The target is an ArsR family transcriptional regulator from Flavobacterium. Its site combines a largely hydrophobic helical surface with a strand and both ends of the chain, and the binder is a nanobody.

Target sequence: MLTESRVDILKIIHKNSKITIRELSENIGLSLSAIDKNLLFLKDLGILKRMKGANGGYWVIHFKLP

Starting nanobody: QVQLVESGGGLVQAGGSLRLSCGASGTGVSIFGAGWYRQASGKQRELVASITLFGSTNYADSVKGRFTISRDNAKNTVYLQMNSLKPEDTAVYYCKADVVRGRSFEDYWGQGTQVTVSS

Co-folded model of the target and the binder:
Amino acid sequence: MLTESRVDILKIIHKNSKITIRELSENIGLSLSAIDKNLLFLKDLGILKRMKGANGGYWVIHFKLP
Amino acid sequence: QVQLVESGGGLVQAGGSLRLSCGASGTGVSIFGAGWYRQASGKQRELVASITLFGSTNYADSVKGRFTISRDNAKNTVYLQMNSLKPEDTAVYYCKADVVRGRSFEDYWGQGTQVTVSS
Repeated sequence: MLTESRVDILKIIHKNSKITIRELSENIGLSLSAIDKNLLFLKDLGILKRMKGANGGYWVIHFKLP
Repeated sequence: QVQLVESGGGLVQAGGSLRLSCGASGTGVSIFGAGWYRQASGKQRELVASITLFGSTNYADSVKGRFTISRDNAKNTVYLQMNSLKPEDTAVYYCKADVVRGRSFEDYWGQGTQVTVSS
């Protein structure tokens, strides 16, 4: 299920793909542990992927349509 | 088990309007992204409109300015507002959605709804 927190995480990542776990925690008002659990859920589903770039990592949201 | 249920099809005069609905049934269901497709008799199914979780939309050239896709996340429902209908819009319209349920992220098709536009 895409809870309100999980949708909020995706919306923030969509606007800033380099956002940190700490910044997500601050923006959403959840603990670092809660953010980690939600990110793991989204990664396990294949919706979200962590990529490496030249200046650190970034997030990719995987869309199926079209 | 997830089902997509389309409604709102029917017979309409050219120049008229219809609104199609596509609801996702089941507990704990969330629509990630969705689209409306259509298939006219003897033709291949084609994408008409799509919408992302974030509200970004895309339209086939043949329907731009006449059709509007929208969504209501609280109702797990996707809509297609069809205005200024033409006989060439006659087709079976299908909803397709990427659905999250539990630890599943899969796409589904609806059964289709007939739209017939008479001159």

Numbering is sequential along each chain, not by an antibody scheme. All structures and outcomes are computed rather than measured, and reflect how a structure prediction model rates each variant's interface. Each round makes substitutions in the parent sequence, meaning the best nanobody so far.

Q: Binder F32, in CDR1, rests on target I47 and F63, while F54, in CDR2, meets target L10, K11, H14, I61 and F63. What does F32→Y + F54→L do?

A: It gives a better predicted binder, which becomes the parent sequence. Y32 keeps the old contacts, reaches target L2 and hydrogen-bonds to the backbone of target H62. L54 gives up only target I61. CDR3 loses backbone hydrogen bonds, but the tyrosine hydroxyl may compensate, though either substitution could explain the gain.

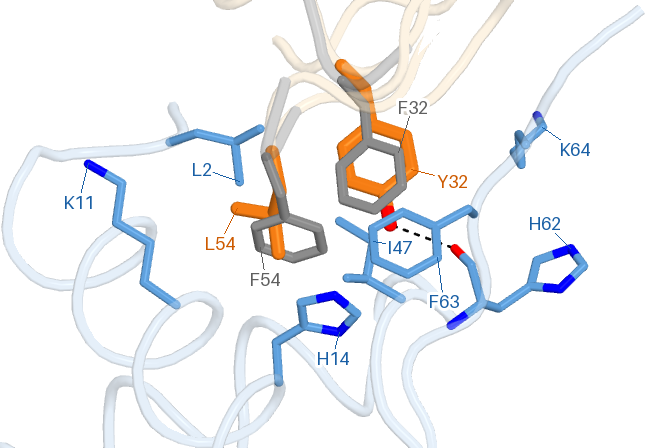
F32→Y and F54→L near target H14, H62 and F63, with old side chains gray, new ones orange and target residues blue. Dashes in these pictures mark polar contacts in a single prediction; the description keeps to bonds found in a majority of the models.

Q: Binder G28 grazes target M1, Y32 bonds to target H62, and L54 lies against the target helix bearing L10, K11 and H14. How does G28→D + Y32→F + L54→F compare?

A: The modelled interaction gets weaker, so the parent sequence stays. D28 settles against target M1 and both phenylalanines reach target I61, but the H62 hydrogen bond disappears. The added packing apparently cannot replace what Y32 and L54 provide.

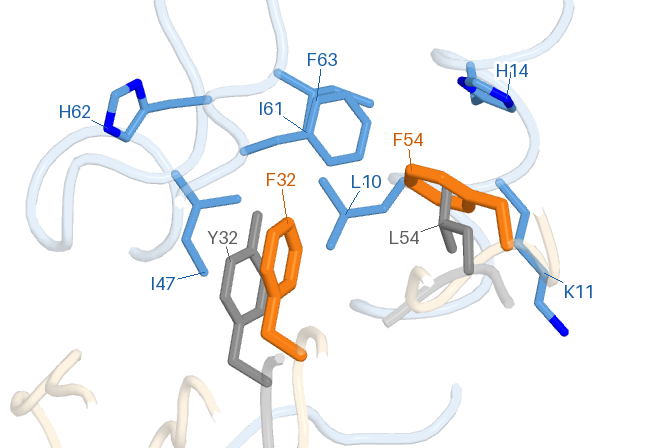
Y32→F and L54→F near target H14, I61 and H62.

Q: Binder L53, in CDR2, contacts target L2 and V7, while S104, in CDR3, has no stable partner. What follows from L53→I + S104→T?

A: The pair is predicted to be helpful and is carried forward. I53 shifts onto target F63, T104 brushes target L45, and Y32 gains packing against target H62. Isoleucine's branching may fit better beside F63, although its effect is not isolated.

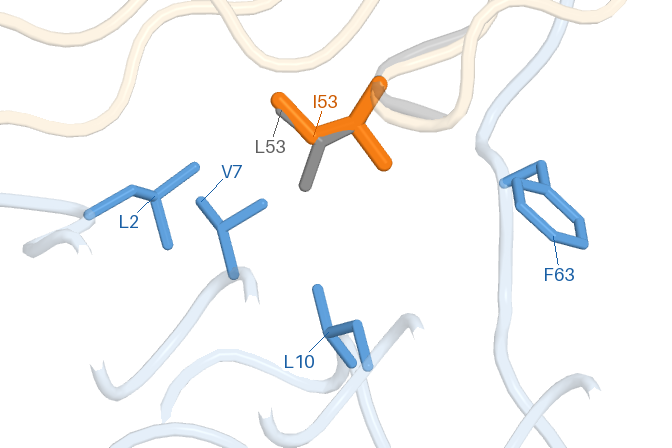
L53→I among target L2, V7 and F63.

Q: Binder G33 makes no lasting contact, and D98, in CDR3, leans on target K64. What is the effect of G33→D + D98→L?

A: This variant is far inferior by the score and is dropped. D33 hydrogen-bonds to the target backbone at K64 and L65, and L98 still meets K64. However, binder Y32 loses packing against target H62 and F63, and binder F105 leaves target L45. A side chain at 33 may displace its neighbours.

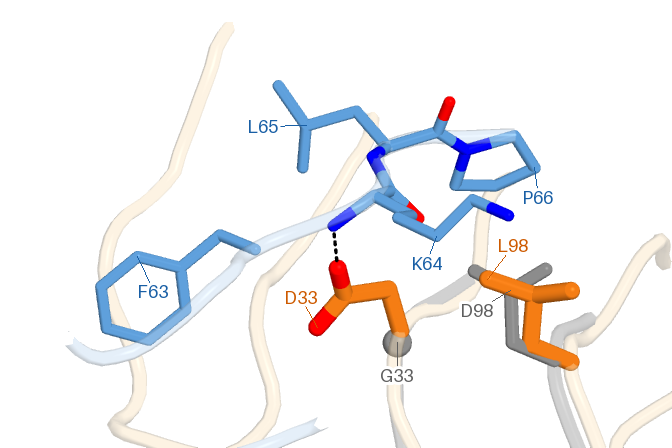
G33→D and D98→L beside target K64 and L65.

Q: In CDR2, S50 lightly touches target P66, and I53 sits on target F63. How does S50→F + I53→L fare?

A: It is predicted to weaken binding greatly and is set aside. F50 only skims target L65, L53 returns to target L2, and Y32 loses its packing against target H62. The ring seems to add bulk without useful contact, and undoing I53 may also cost something.

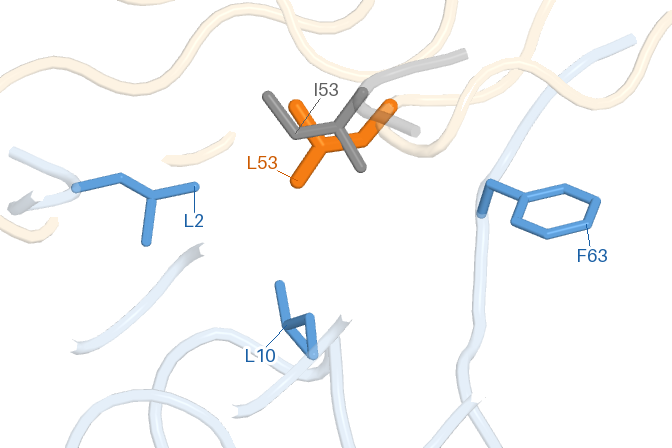
I53→L near target L2, L10 and F63.

Q: Binder G28 borders target M1, L54 covers the target helix, and F105, in CDR3, lies against target L45, I47 and K64. What happens with G28→A + L54→F + F105→D?

A: The result is a much poorer predicted binder and is not kept. The nanobody cannot be placed reliably, so its contacts are unknown. One plausible cost is putting a charged aspartate against hydrophobic target L45 and I47.

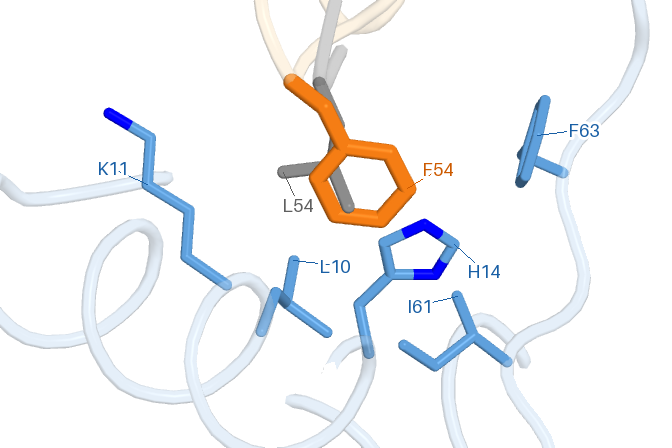
L54→F near target L10, K11 and H14.

Q: Binder D98 and F105 both touch target K64, with F105 also covering target L45 and I47. What does D98→L + F105→L bring?

A: The modelled interaction gets far weaker, leaving the parent sequence unchanged. No dependable binding geometry emerges to explain why. Both rounds containing L98 have fared badly, which casts suspicion on it, but neither tests it alone.

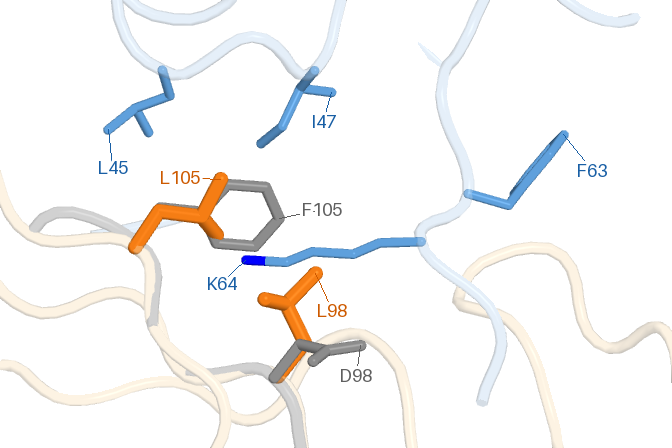
D98→L and F105→L, overlaid on the parent's pose, near target L45, I47 and K64.

Q: Binder Y32 nestles among target L2, I47, H62 and F63, and F105 spans target L45, I47 and K64. How does Y32→V + F105→H perform?

A: It is predicted to be very harmful and is discarded. H105 gains a hydrogen bond to the backbone of target L45, but V32 loses target I47 and H62. Valine is probably too short for this space, and it has no hydroxyl to offer the backbone.

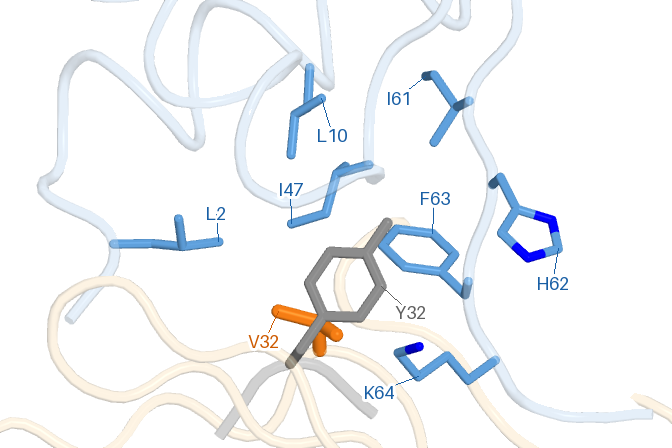
Y32→V among target L2, I47, H62 and F63.

Q: Binder I31 in CDR1 and S56 in CDR2 lack steady partners, while F105 contacts target L45, I47 and K64. What comes of I31→L + S56→E + F105→L?

A: The combination is predicted to strengthen binding and becomes the parent sequence. E56 hydrogen-bonds to target H14, L31 grazes target L2, and L105 retains only target K64. Glutamate's longer reach is a plausible source of the gain, though not an isolated one. An aromatic ring at 105 appears dispensable here.

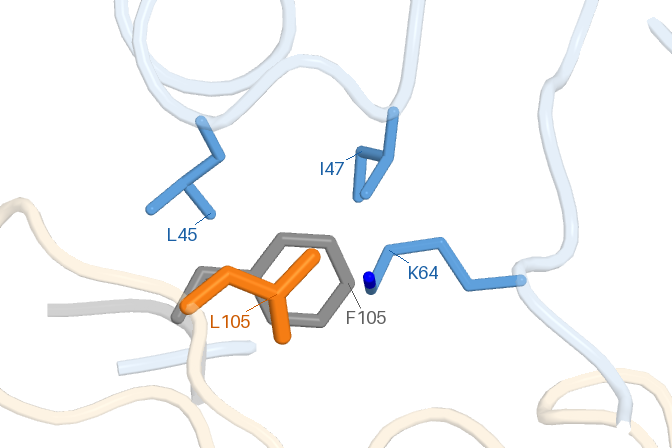
F105→L beside target L45, I47 and K64.

Q: Binder L54 touches the target helix and F63, E56 bonds to target H14, and D98 meets target K64. What does L54→F + E56→S + D98→N change?

A: The variant is inferior by the score and is not adopted. N98 bonds to the backbone of target K64, but S56 loses the H14 bond, and both F54 and I53 lack contact with target F63. F54 reaches target I61 instead. The CDR2 losses probably outweigh the gains.

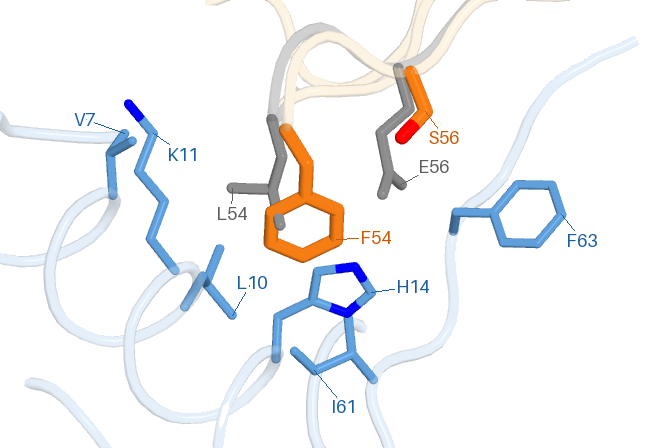
L54→F and E56→S near target H14, I61 and F63.

Q: Binder S50 now skims target L65, and L105 rests against target K64. How does S50→L + L105→K turn out?

A: Predicted binding weakens sharply, and the parent sequence stands. L50 only brushes target L65 and P66, while binder framework residue L47 loses P66. K105 moves from target K64 to L45. Crowding at 50 and repulsion between the lysines are both possible causes.

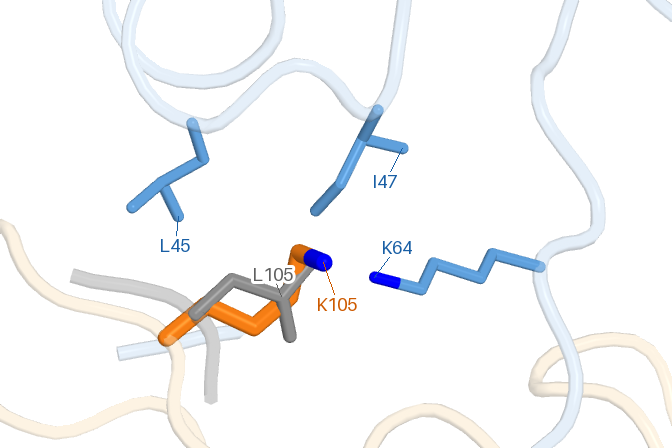
L105→K near target L45, I47 and K64.

Q: Binder L54 contacts target L10, K11, H14 and F63, while R103, in CDR3, forms a salt bridge with target D44. What results from L54→Q + R103→M?

A: A far poorer predicted binder results, and it is rejected. Its placement is too uncertain to read contacts from. Still, methionine cannot form the salt bridge, and polar glutamine probably suits target L10 and F63 less well than leucine.

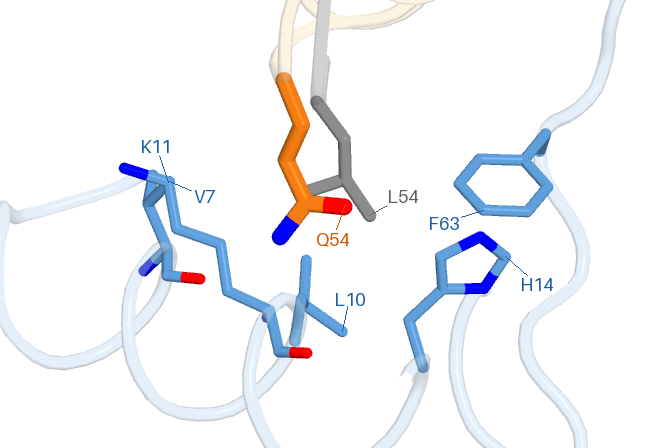
L54→Q, overlaid on the parent's pose, near target L10, H14 and F63.

Q: Binder L31 just reaches target L2, and L105 touches target K64. What about L31→K + L105→Y?

A: The modelled interaction becomes much weaker, so neither is kept. Y105 adds target L45, and K31 still grazes target L2. However, binder S30 and Y32 both lose L2, including the hydrogen bond from S30 to its backbone. Loosening CDR1 likely costs more than CDR3 gains.

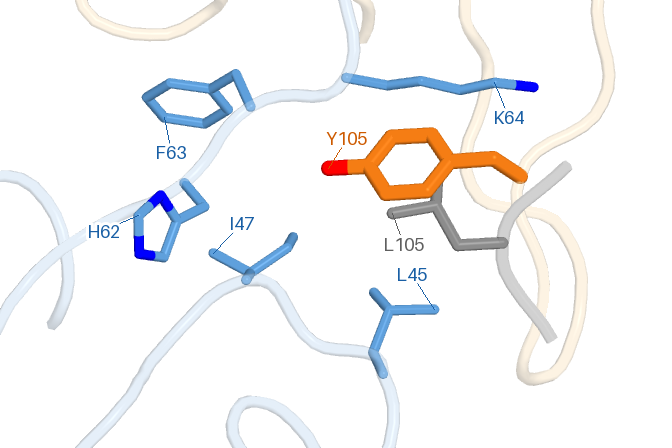
L105→Y beside target L45, I47 and K64.

Q: Binder Y32 bonds to the target's H62 backbone amid L2, I47 and F63, and E56 bonds to target H14. Where does Y32→E + E56→T lead?

A: It is predicted to be severely harmful and is abandoned. Without a trustworthy pose, only chemistry suggests why: glutamate would bring charge into hydrophobic surroundings, and threonine may fall short of target H14.

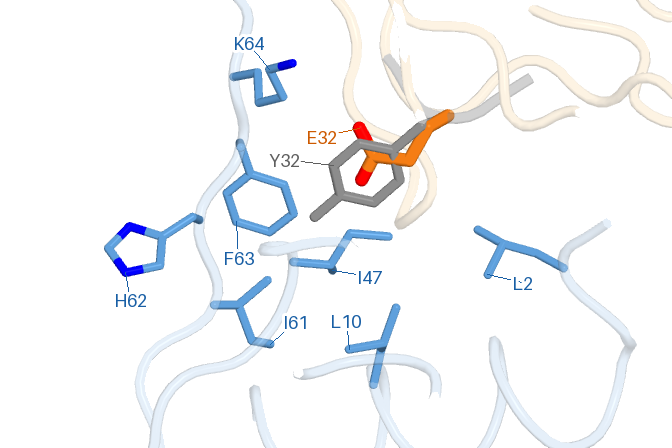
Y32→E among target L2, I47, H62 and F63.

Q: Binder I53 contacts target V7 and F63, E56 engages target H14, and V100, in CDR3, meets target L2, F41 and L45. How does I53→Y + E56→D + V100→A compare?

A: By the score it is far inferior, and the parent sequence remains. Y53 bonds to the backbone of target L2 but leaves F63. D56 and A100 make only glancing contact with target H14 and L45, respectively. Both shortened side chains seem to lack reach, even though aspartate preserves the charge.

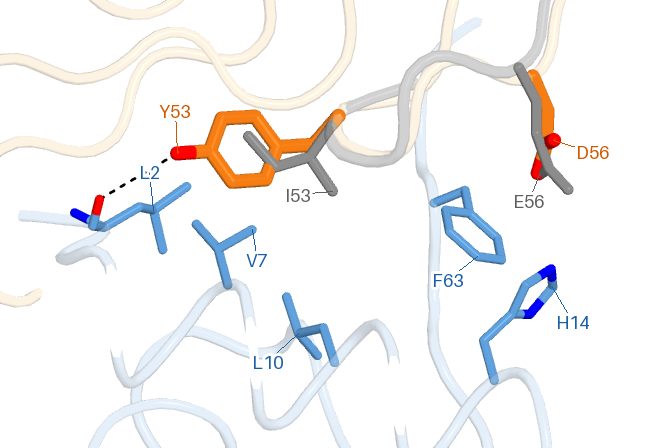
I53→Y and E56→D near target L2, V7, H14 and F63.

Q: Binder Y32 touches target L2, I47, H62, F63 and K64, while S50 sits at the edge of target L65. What does Y32→I + S50→D do?

A: It makes a much poorer predicted binder and is dropped. I32 keeps the hydrophobic partners but loses target H62 and K64, and D50 gains nothing. The salt bridge from binder R103 to target D44 also goes. Hydrophobicity alone seems insufficient at 32, though the charge at 50 may contribute.

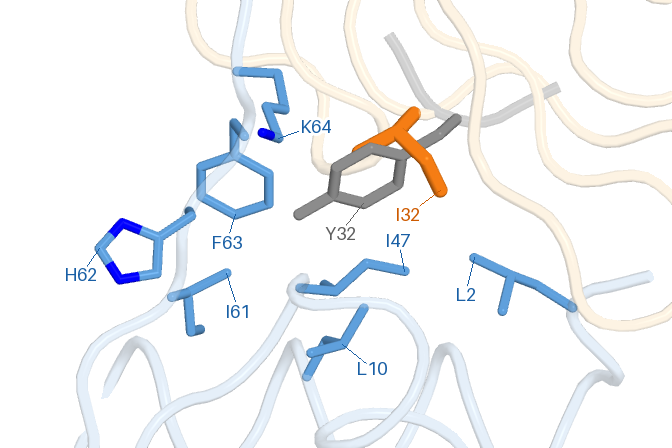
Y32→I near target L2, I47, H62 and F63.

Q: Binder L31 brushes target L2, and D98 lies against target K64. What is the effect of L31→I + D98→A?

A: The pair is predicted to be harmless, scoring about the same, and the parent sequence is retained. Both positions keep those contacts, and binder D107 forms a salt bridge with target K64. The charge at 98 therefore looks unnecessary, perhaps because D107 can compensate.

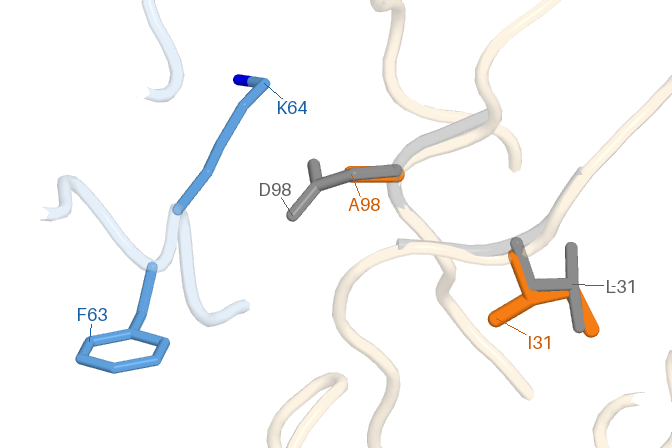
L31→I and D98→A with target F63 and K64.

The best design comes from round nine and is a far better predicted binder than the start. It carries I31→L + F32→Y + L53→I + F54→L + S56→E + S104→T + F105→L.

Final nanobody: QVQLVESGGGLVQAGGSLRLSCGASGTGVSLYGAGWYRQASGKQRELVASITILGETNYADSVKGRFTISRDNAKNTVYLQMNSLKPEDTAVYYCKADVVRGRTLEDYWGQGTQVTVSS

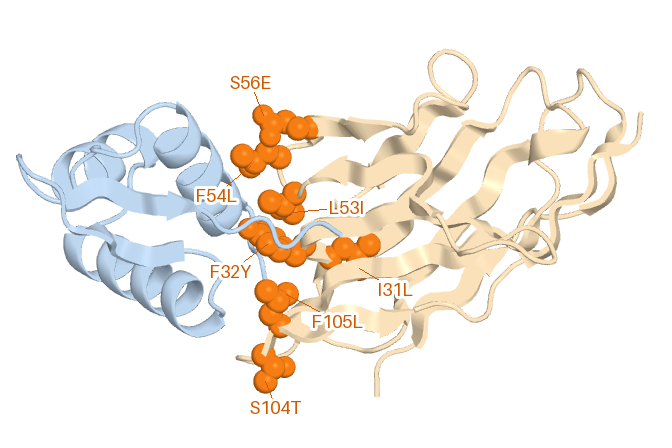
The whole final complex, with the target pale blue, the binder pale orange and side chains that differ from the start as orange spheres.

The predictions favor a binder that fits closely around target F63 and adds a few well-placed polar contacts. Tyrosine at binder position 32 does both, combining ring packing with a bond to the target's H62 backbone. In CDR2, the favored set is isoleucine at 53, leucine at 54 and a glutamate at 56 long enough to reach target H14. Around these, binder S30 holds target L2, V100 covers target L2, F41 and L45, and R103 pairs with target D44. Framework Y37 and L47 support target P66.

Leucine serves at binder position 105, while 31 accepts leucine or isoleucine and 98 accepts aspartate or alanine. The predictions disfavor variants that replace Y32, put bulk or charge at 33 or 50, shorten 56 or 100, or place leucine at 98 or a charge at 105. Because substitutions always came in groups, these preferences are inferences, but new hydrogen bonds repeatedly fail to rescue variants that loosen the modelled hold on target L2, H62 or F63.